The starting design is an antibody Fv that sits across a helix and the neighbouring strands of its target, a type II toxin-antitoxin system HicB family antitoxin. The structures and binding changes described here all come from computation, and none was measured.

Target sequence: MKHITITAELIKEEEGGYTVYCPELDVYTQGDDIEDAIKNLKEAAELHIEELGIENIKLKEIQRRQIEMVV

Starting design: VH: EVQLVESGGGVVQPGGSLRLSCAASGFTFSDYDMHWVRQAPGKGLEWVSVIKRKGGKKYYADSVKGRFSISRDDSKNSLYLQMNSLRTEDTALYYCAKNGSSSGRARPLLELAILVWGQGTTVTVSS VL: QSVLTQPPSASGTPGQRVTISCSGSSSNDGRGPINWYQQLPGTAPKLLIYSAIYRASGVPDRFSGSKSGTSASLAISGLQSEDEADYYCAAREDGGRHVFGGGTKLTVL

Co-folded model of the target and the binder:
Amino acid sequence: MKHITITAELIKEEEGGYTVYCPELDVYTQGDDIEDAIKNLKEAAELHIEELGIENIKLKEIQRRQIEMVV
Amino acid sequence: EVQLVESGGGVVQPGGSLRLSCAASGFTFSDYDMHWVRQAPGKGLEWVSVIKRKGGKKYYADSVKGRFSISRDDSKNSLYLQMNSLRTEDTALYYCAKNGSSSGRARPLLELAILVWGQGTTVTVSS
Amino acid sequence: QSVLTQPPSASGTPGQRVTISCSGSSSNDGRGPINWYQQLPGTAPKLLIYSAIYRASGVPDRFSGSKSGTSASLAISGLQSEDEADYYCAAREDGGRHVFGGGTKLTVL
């Protein structure tokens, strides 16, 4: 079993629900809540990997930082 | 097998009202978000409104907000669009459309698309 | 407000390859899912491509989609007379709203 780690970027929609994006795979989906969005992203990522083949996917390293600003 | 049949179009004067209906069959209607999309004569497609599944929220294009009201009756497999305060720029062919699949391998991607369209019903607003 | 820009027209001869571009901004800075629709004369639109690269069921493999940065492209190889139609790109935005491009009229010469 090969393990990979992917990132879920969750953006809360104005009227509820989430848009979710995986930068490593360039895959978008959505969900009604965080749990649903993560489940949907995993399913979309699995389909994407099946379609392209794991050997043809180059996972980018993703780094995150939070920067405090005075405005 | 999926069928969407629009009705209720007609000719009205500016300021008038019409109610469009869409009868759906061939799928579990309550599981899907439903859309209205319109196309003015000789022009491109314009998204009008969506009503989300499960008694869901409603969203409208800015051009129709406050004048149009989308609704659904899951027991009758029917989608509606109440159009009030009609303007000449509302003249168009109005399509009922079903959102992408709620099941299957492609669901998380296909549900981000409008999948099945009816043939439309014509609304003409003229004095 | 999101805007998707397409060329108003495109043309090719049978057997050739034609591409149709779609560019612009959306609520996701043009990174959201892009769909492509075909509208044959006098008919309702049909989904061709979803999420930029995936063919809808029953769509021939001579239709393909791609995305680079904030731009998407629809390619039609082996052009046939039946491909003469209007083509629209679209983006899904927050809440299930959609934005359509202005459409491209493809003529097969």

Numbering runs sequentially along each chain. Binder residues are marked VH or VL, and all others belong to the target.

CDR-H3 fills the middle of the interface. VH P108 and VH L109 rest on the target's helix around A44, while VH L112 lies over the strand residues Y28, T29 and Q30. VL Y54 meets the helix at H48 and E51, and VL P33 lies against Y28. Salt bridges join VH R53 to D32, VH R105 to E50, VH R107 to E43 and VL R92 to E13. Each mutant is made from the working design, the best one so far, and compared with it.

What does VL Y54->F do in CDR-L2? Predicted affinity rises, and this mutant becomes the working design. The tyrosine hydrogen-bonded to the target's H48 and touched E51. Phenylalanine gives up that bond and rests against L47, H48 and E51. Meanwhile, VL S51 takes up a hydrogen bond to H48, and VL I53 and VH L109 close in on the same histidine. Removing the hydroxyl probably lets this largely nonpolar cluster settle against the helix.

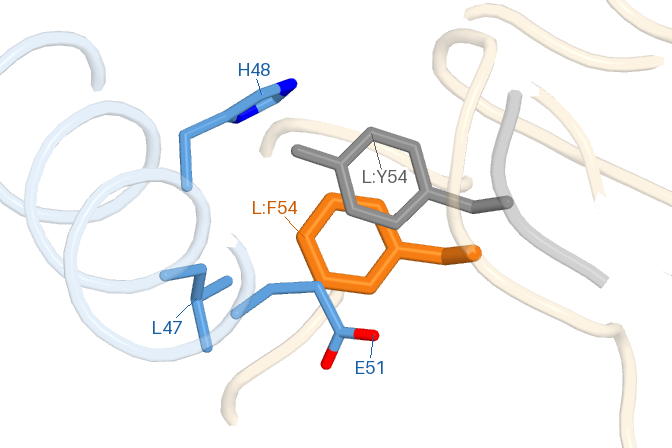
VL Y54->F is shown with the old side chain in gray, the new one in orange and the target's L47, H48 and E51 in blue. Each close-up shows one of several predicted models, with close polar atoms joined by dashes; only those that persist from model to model count as bonds in the text.

How does VL I53->Y fare next door? The modelled interface deteriorates. Isoleucine touched H48, E51 and L52 on the target's helix. Tyrosine keeps H48 and L52 but loses E51, and the bond from VL S51 to H48 disappears. A long, flat ring seems to fit here less well than a compact, branched side chain, so VL I53 stays.

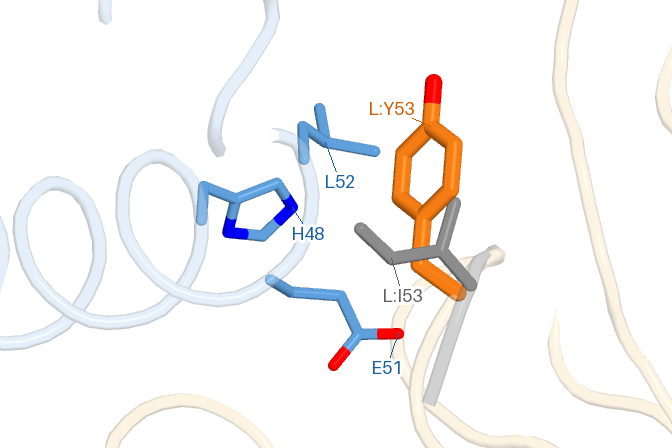
VL I53->Y is shown with the target's H48, E51 and L52.

What happens with VL F54->W? The mutant is less likely to bind, by the model, and phenylalanine is retained. Tryptophan reaches the same L47, H48 and E51, but its neighbours suffer: VH L109 leaves L47 and H48, and VL S51 loses its bond to H48. Taken with the original tyrosine, this suggests that anything larger than a plain phenyl ring disturbs the surrounding fit.

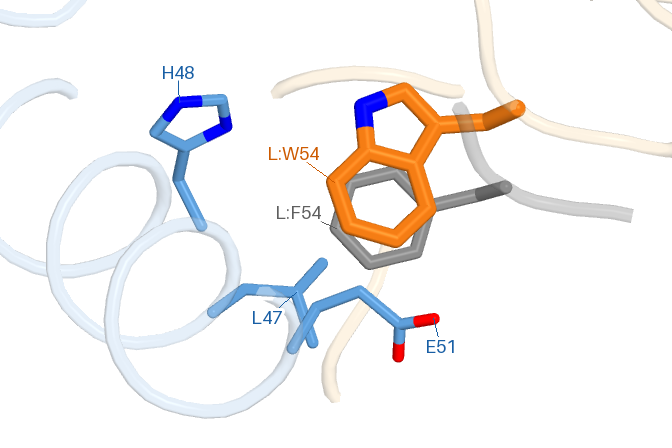
VL F54->W is shown with the target's L47, H48 and E51.

What is the effect of VH L112->F in CDR-H3? Predicted affinity is lower, so the leucine remains. Both side chains cover the target's Y28, T29 and Q30, and the ring finds no new partner. Elsewhere, VL R92 gains a hydrogen bond to T19, while VH P108 loses contact with N40. The extra bulk may shift the loop, although the contacts give only a partial explanation.

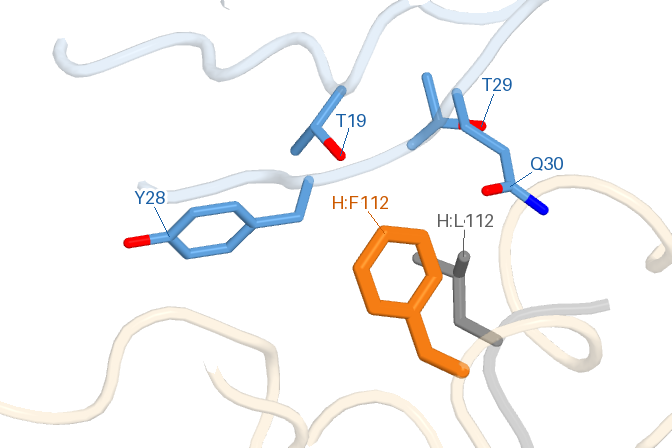
VH L112->F is shown with the target's T19, Y28, T29 and Q30.

How does the complex respond to VL D94->R in CDR-L3? The mutation is predicted to stabilize it and is carried forward. The aspartate sat close to the target's E13, putting negative charge beside negative charge. Arginine removes that pairing and lays its long side chain against I11 and T19, while VL R31 regains a backbone hydrogen bond to Y28. Relief of repulsion is a plausible cause on such an acidic surface.

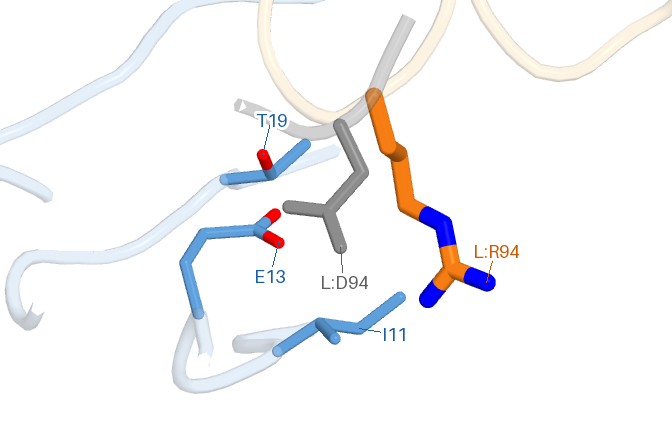
VL D94->R is shown with the target's I11, E13 and T19.

What follows from VH R105->Y in CDR-H3? Predicted affinity falls, and the arginine is kept. It did double duty on the target's helix, resting on L47 and forming a salt bridge with E50. Tyrosine preserves the L47 contact but has no positive charge to offer E50. Since the other contacts hold steady, the missing salt bridge is the likely cost.

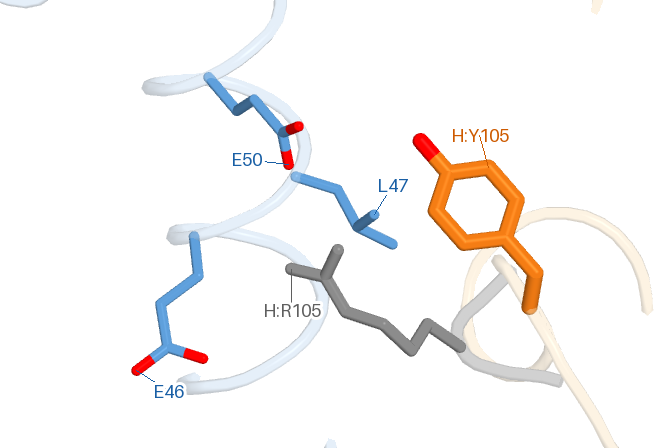
VH R105->Y is shown with the target's E46, L47 and E50.

What about VL R94->G? Predicted affinity is about the same, and the working design keeps its arginine. Glycine gives up the packing against the target's I11 and T19 and only grazes E13 and T19. If a residue with no side chain does as well, the earlier gain probably came mostly from removing the aspartate, with arginine's own contacts adding little.

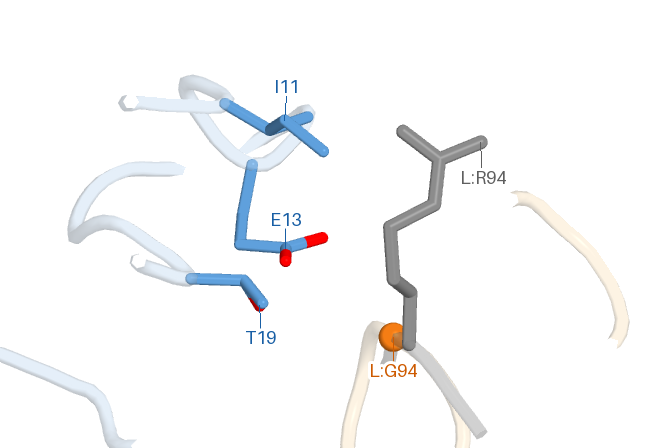
VL R94->G is shown with the target's I11, E13 and T19.

Where does VH R107->Y in CDR-H3 lead? The modelled interface deteriorates, and the mutation is dropped. In the working design, arginine hydrogen-bonds to the target's N40 but sits near the similarly charged K39. Tyrosine keeps the bond, packs against N40 and removes the like-charge pairing, while VL R94 slips off T19. These changes do not readily explain the result. Arginine's charge may be useful near the acidic helix, even beside a lysine.

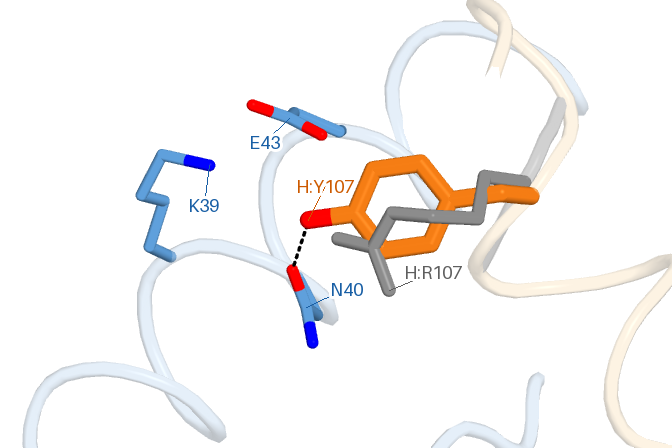
VH R107->Y is shown with the target's K39, N40 and E43.

Does VH K52->R in CDR-H2 make a difference? By the model, the mutant is about as likely to bind as before, so lysine stays. Either residue forms a salt bridge with E15 in a target loop. New links from VH K54 to D32 and from VH Y59 to E15 bring no clear benefit. The two positive side chains appear interchangeable here.

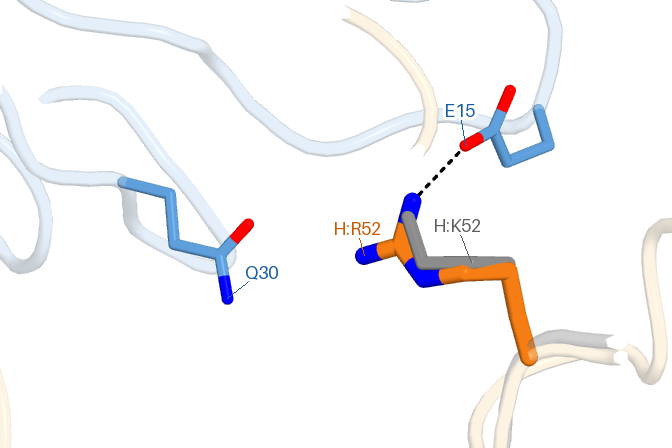
VH K52->R is shown with the target's E15 and Q30.

What does VL I53->S do? It is predicted to destabilize the complex and is set aside. Where isoleucine covered the target's H48, E51 and L52, serine only brushes E51. The framework residue VL K67 also stops packing against D26. With both serine and tyrosine faring worse, the position seems to need a medium-sized hydrophobic side chain that fits the helix surface.

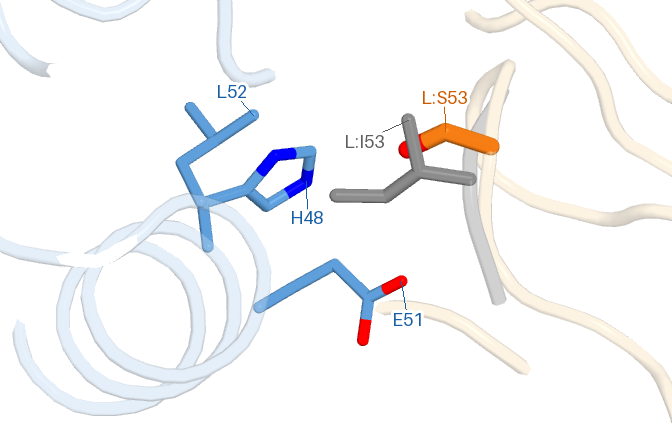
VL I53->S is shown with the target's H48, E51 and L52.

How does VL R31->W fare in CDR-L1? The modelled interface is neither better nor worse overall, and arginine is retained. The original residue made a backbone hydrogen bond to the target's Y28. Tryptophan instead lies against T19 and Y28, while VH L112 loses its own contact with Y28. The new packing may simply offset what is given up.

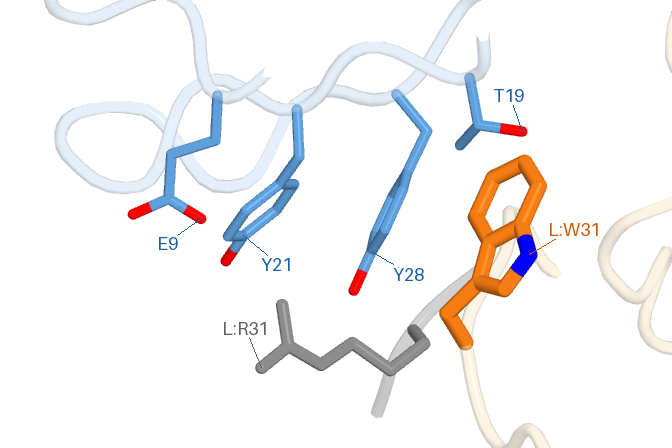
VL R31->W is shown with the target's E9, T19, Y21 and Y28.

What comes of VH Y59->F in CDR-H2? Predicted affinity hardly moves, so the working design is unchanged. Tyrosine made only glancing contact with the target's E15, and phenylalanine packs against it more fully. A nonpolar ring probably gains little from a charged loop residue, so removing a hydroxyl does not pay here as it did at VL position 54.

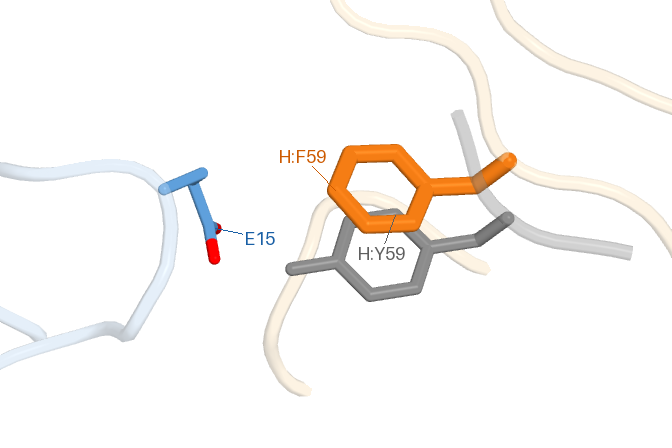
VH Y59->F is shown with the target's E15.

What happens with VH P108->V in CDR-H3? Predicted affinity is higher, and the mutation joins the working design. Proline made a backbone hydrogen bond to the target's T29 and, at this stage, packed only against N40. Valine keeps both contacts and also meets E43 and A44. Its branched side chain may fill the space between strand and helix better, or its freer backbone may let the loop settle. Farther off, VH K52 and VH Y59 engage E15 more closely, while VH R107 moves away from K39 and N40, so the gain may not be purely local.

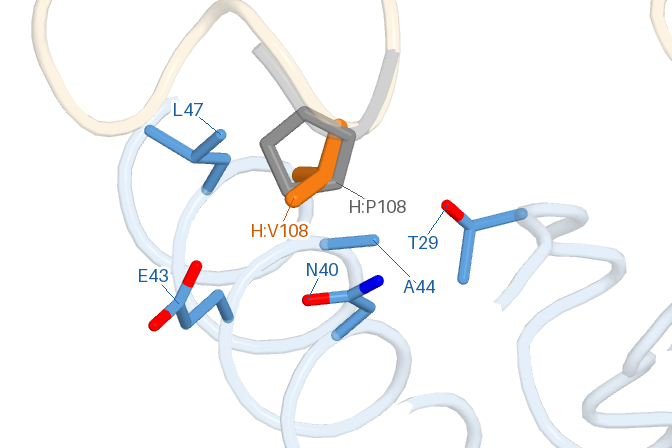
VH P108->V is shown with the target's T29, N40, E43, A44 and L47.

What is the effect of VL N28->L in CDR-L1? Predicted affinity stays roughly level, and the mutation is not adopted. Asparagine had no consistent contact with the target, and leucine only skims the target's Y28. VL G30 and VL G32 gain backbone hydrogen bonds to that tyrosine, while VL K67 loses its bond to the backbone of D26. The side chain seems too peripheral to contribute much.

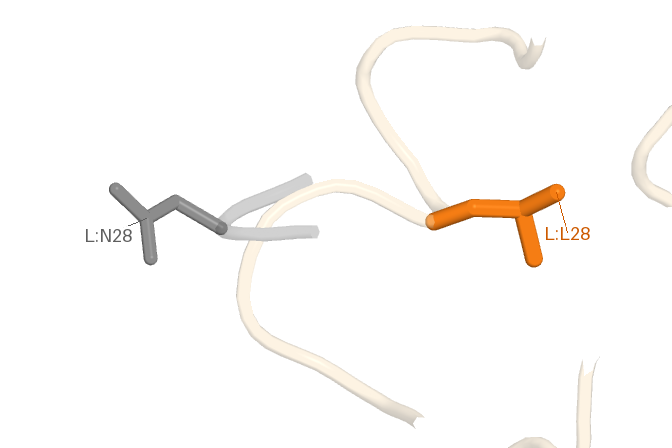
VL N28->L is shown with the old binder laid onto the new pose and no target residue near enough to draw.

How does the complex respond to VH L112->Y? Predicted affinity falls sharply, and leucine stays. Tyrosine still touches the target's Y28 and T29 and adds a hydrogen bond to the T29 backbone, but it loses Q30. CDR-H2 also loses the salt bridges from VH K52 to E15 and from VH R53 to D32. As with phenylalanine, the ring is probably too bulky for this central site, and placing its hydroxyl may push the binder further out of position.

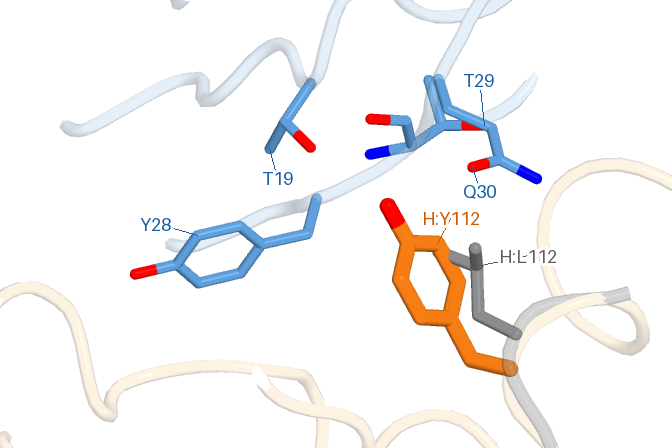
VH L112->Y is shown with the target's T19, Y28, T29 and Q30.

What does VL S51->N do in CDR-L2? The mutant is less likely to bind, by the model, so serine is kept. Serine hydrogen-bonded to the target's H48, whereas the longer asparagine bonds to the backbone of Y28. The hydrogen bonds from VH E111 to Q30 and from VL K67 to the D26 backbone are lost too. The new bond apparently cannot make up for the network it disrupts.

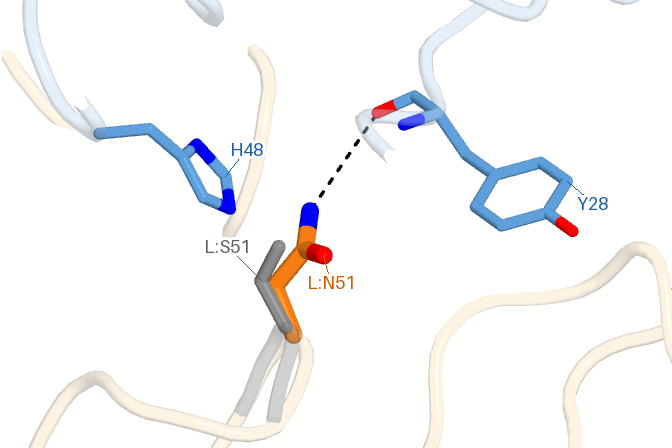
VL S51->N is shown with the target's Y28 and H48.

The best design overall carries VL Y54->F, VL D94->R and VH P108->V. Its predicted affinity is far higher than that of the starting design, though confidence in its modelled interface is only moderate.

Final design: VH: EVQLVESGGGVVQPGGSLRLSCAASGFTFSDYDMHWVRQAPGKGLEWVSVIKRKGGKKYYADSVKGRFSISRDDSKNSLYLQMNSLRTEDTALYYCAKNGSSSGRARVLLELAILVWGQGTTVTVSS VL: QSVLTQPPSASGTPGQRVTISCSGSSSNDGRGPINWYQQLPGTAPKLLIYSAIFRASGVPDRFSGSKSGTSASLAISGLQSEDEADYYCAARERGGRHVFGGGTKLTVL

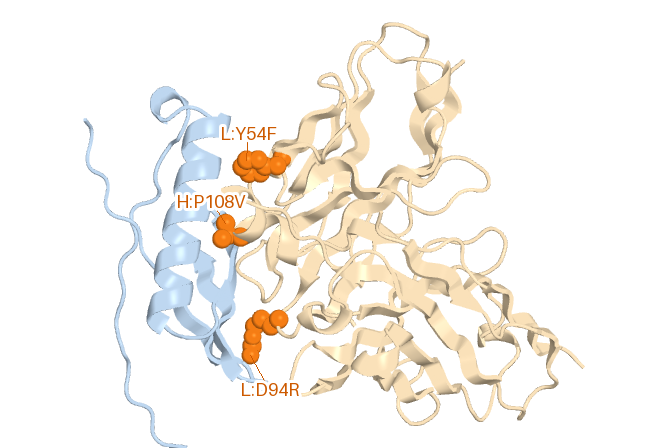
The final complex is shown with the target in pale blue, the binder in pale orange and the side chains that differ from the start as orange spheres.

For this target, the predictions favor closely fitting nonpolar side chains on the helix and the adjacent strand. Phenylalanine at VL 54 and isoleucine at VL 53, together with VH L109, cover the patch around L47, H48 and L52, where a small serine at VL 51 bonds to H48. Valine at VH 108 suits the space by N40, E43 and A44, and leucine at VH 112 suits the surface of Y28, T29 and Q30.

Around this core, the predictions favor positive charge facing the target's acidic residues: arginine at VH 105 for E50, and lysine or arginine at VH 52 for E15. Arginine is also preferred to tyrosine at VH 107, for less clear reasons. They argue against an acidic residue at VL 94 beside E13, aromatic rings at VH 112 or VL 53, a tiny polar residue at VL 53, and larger replacements for VL F54 or VL S51.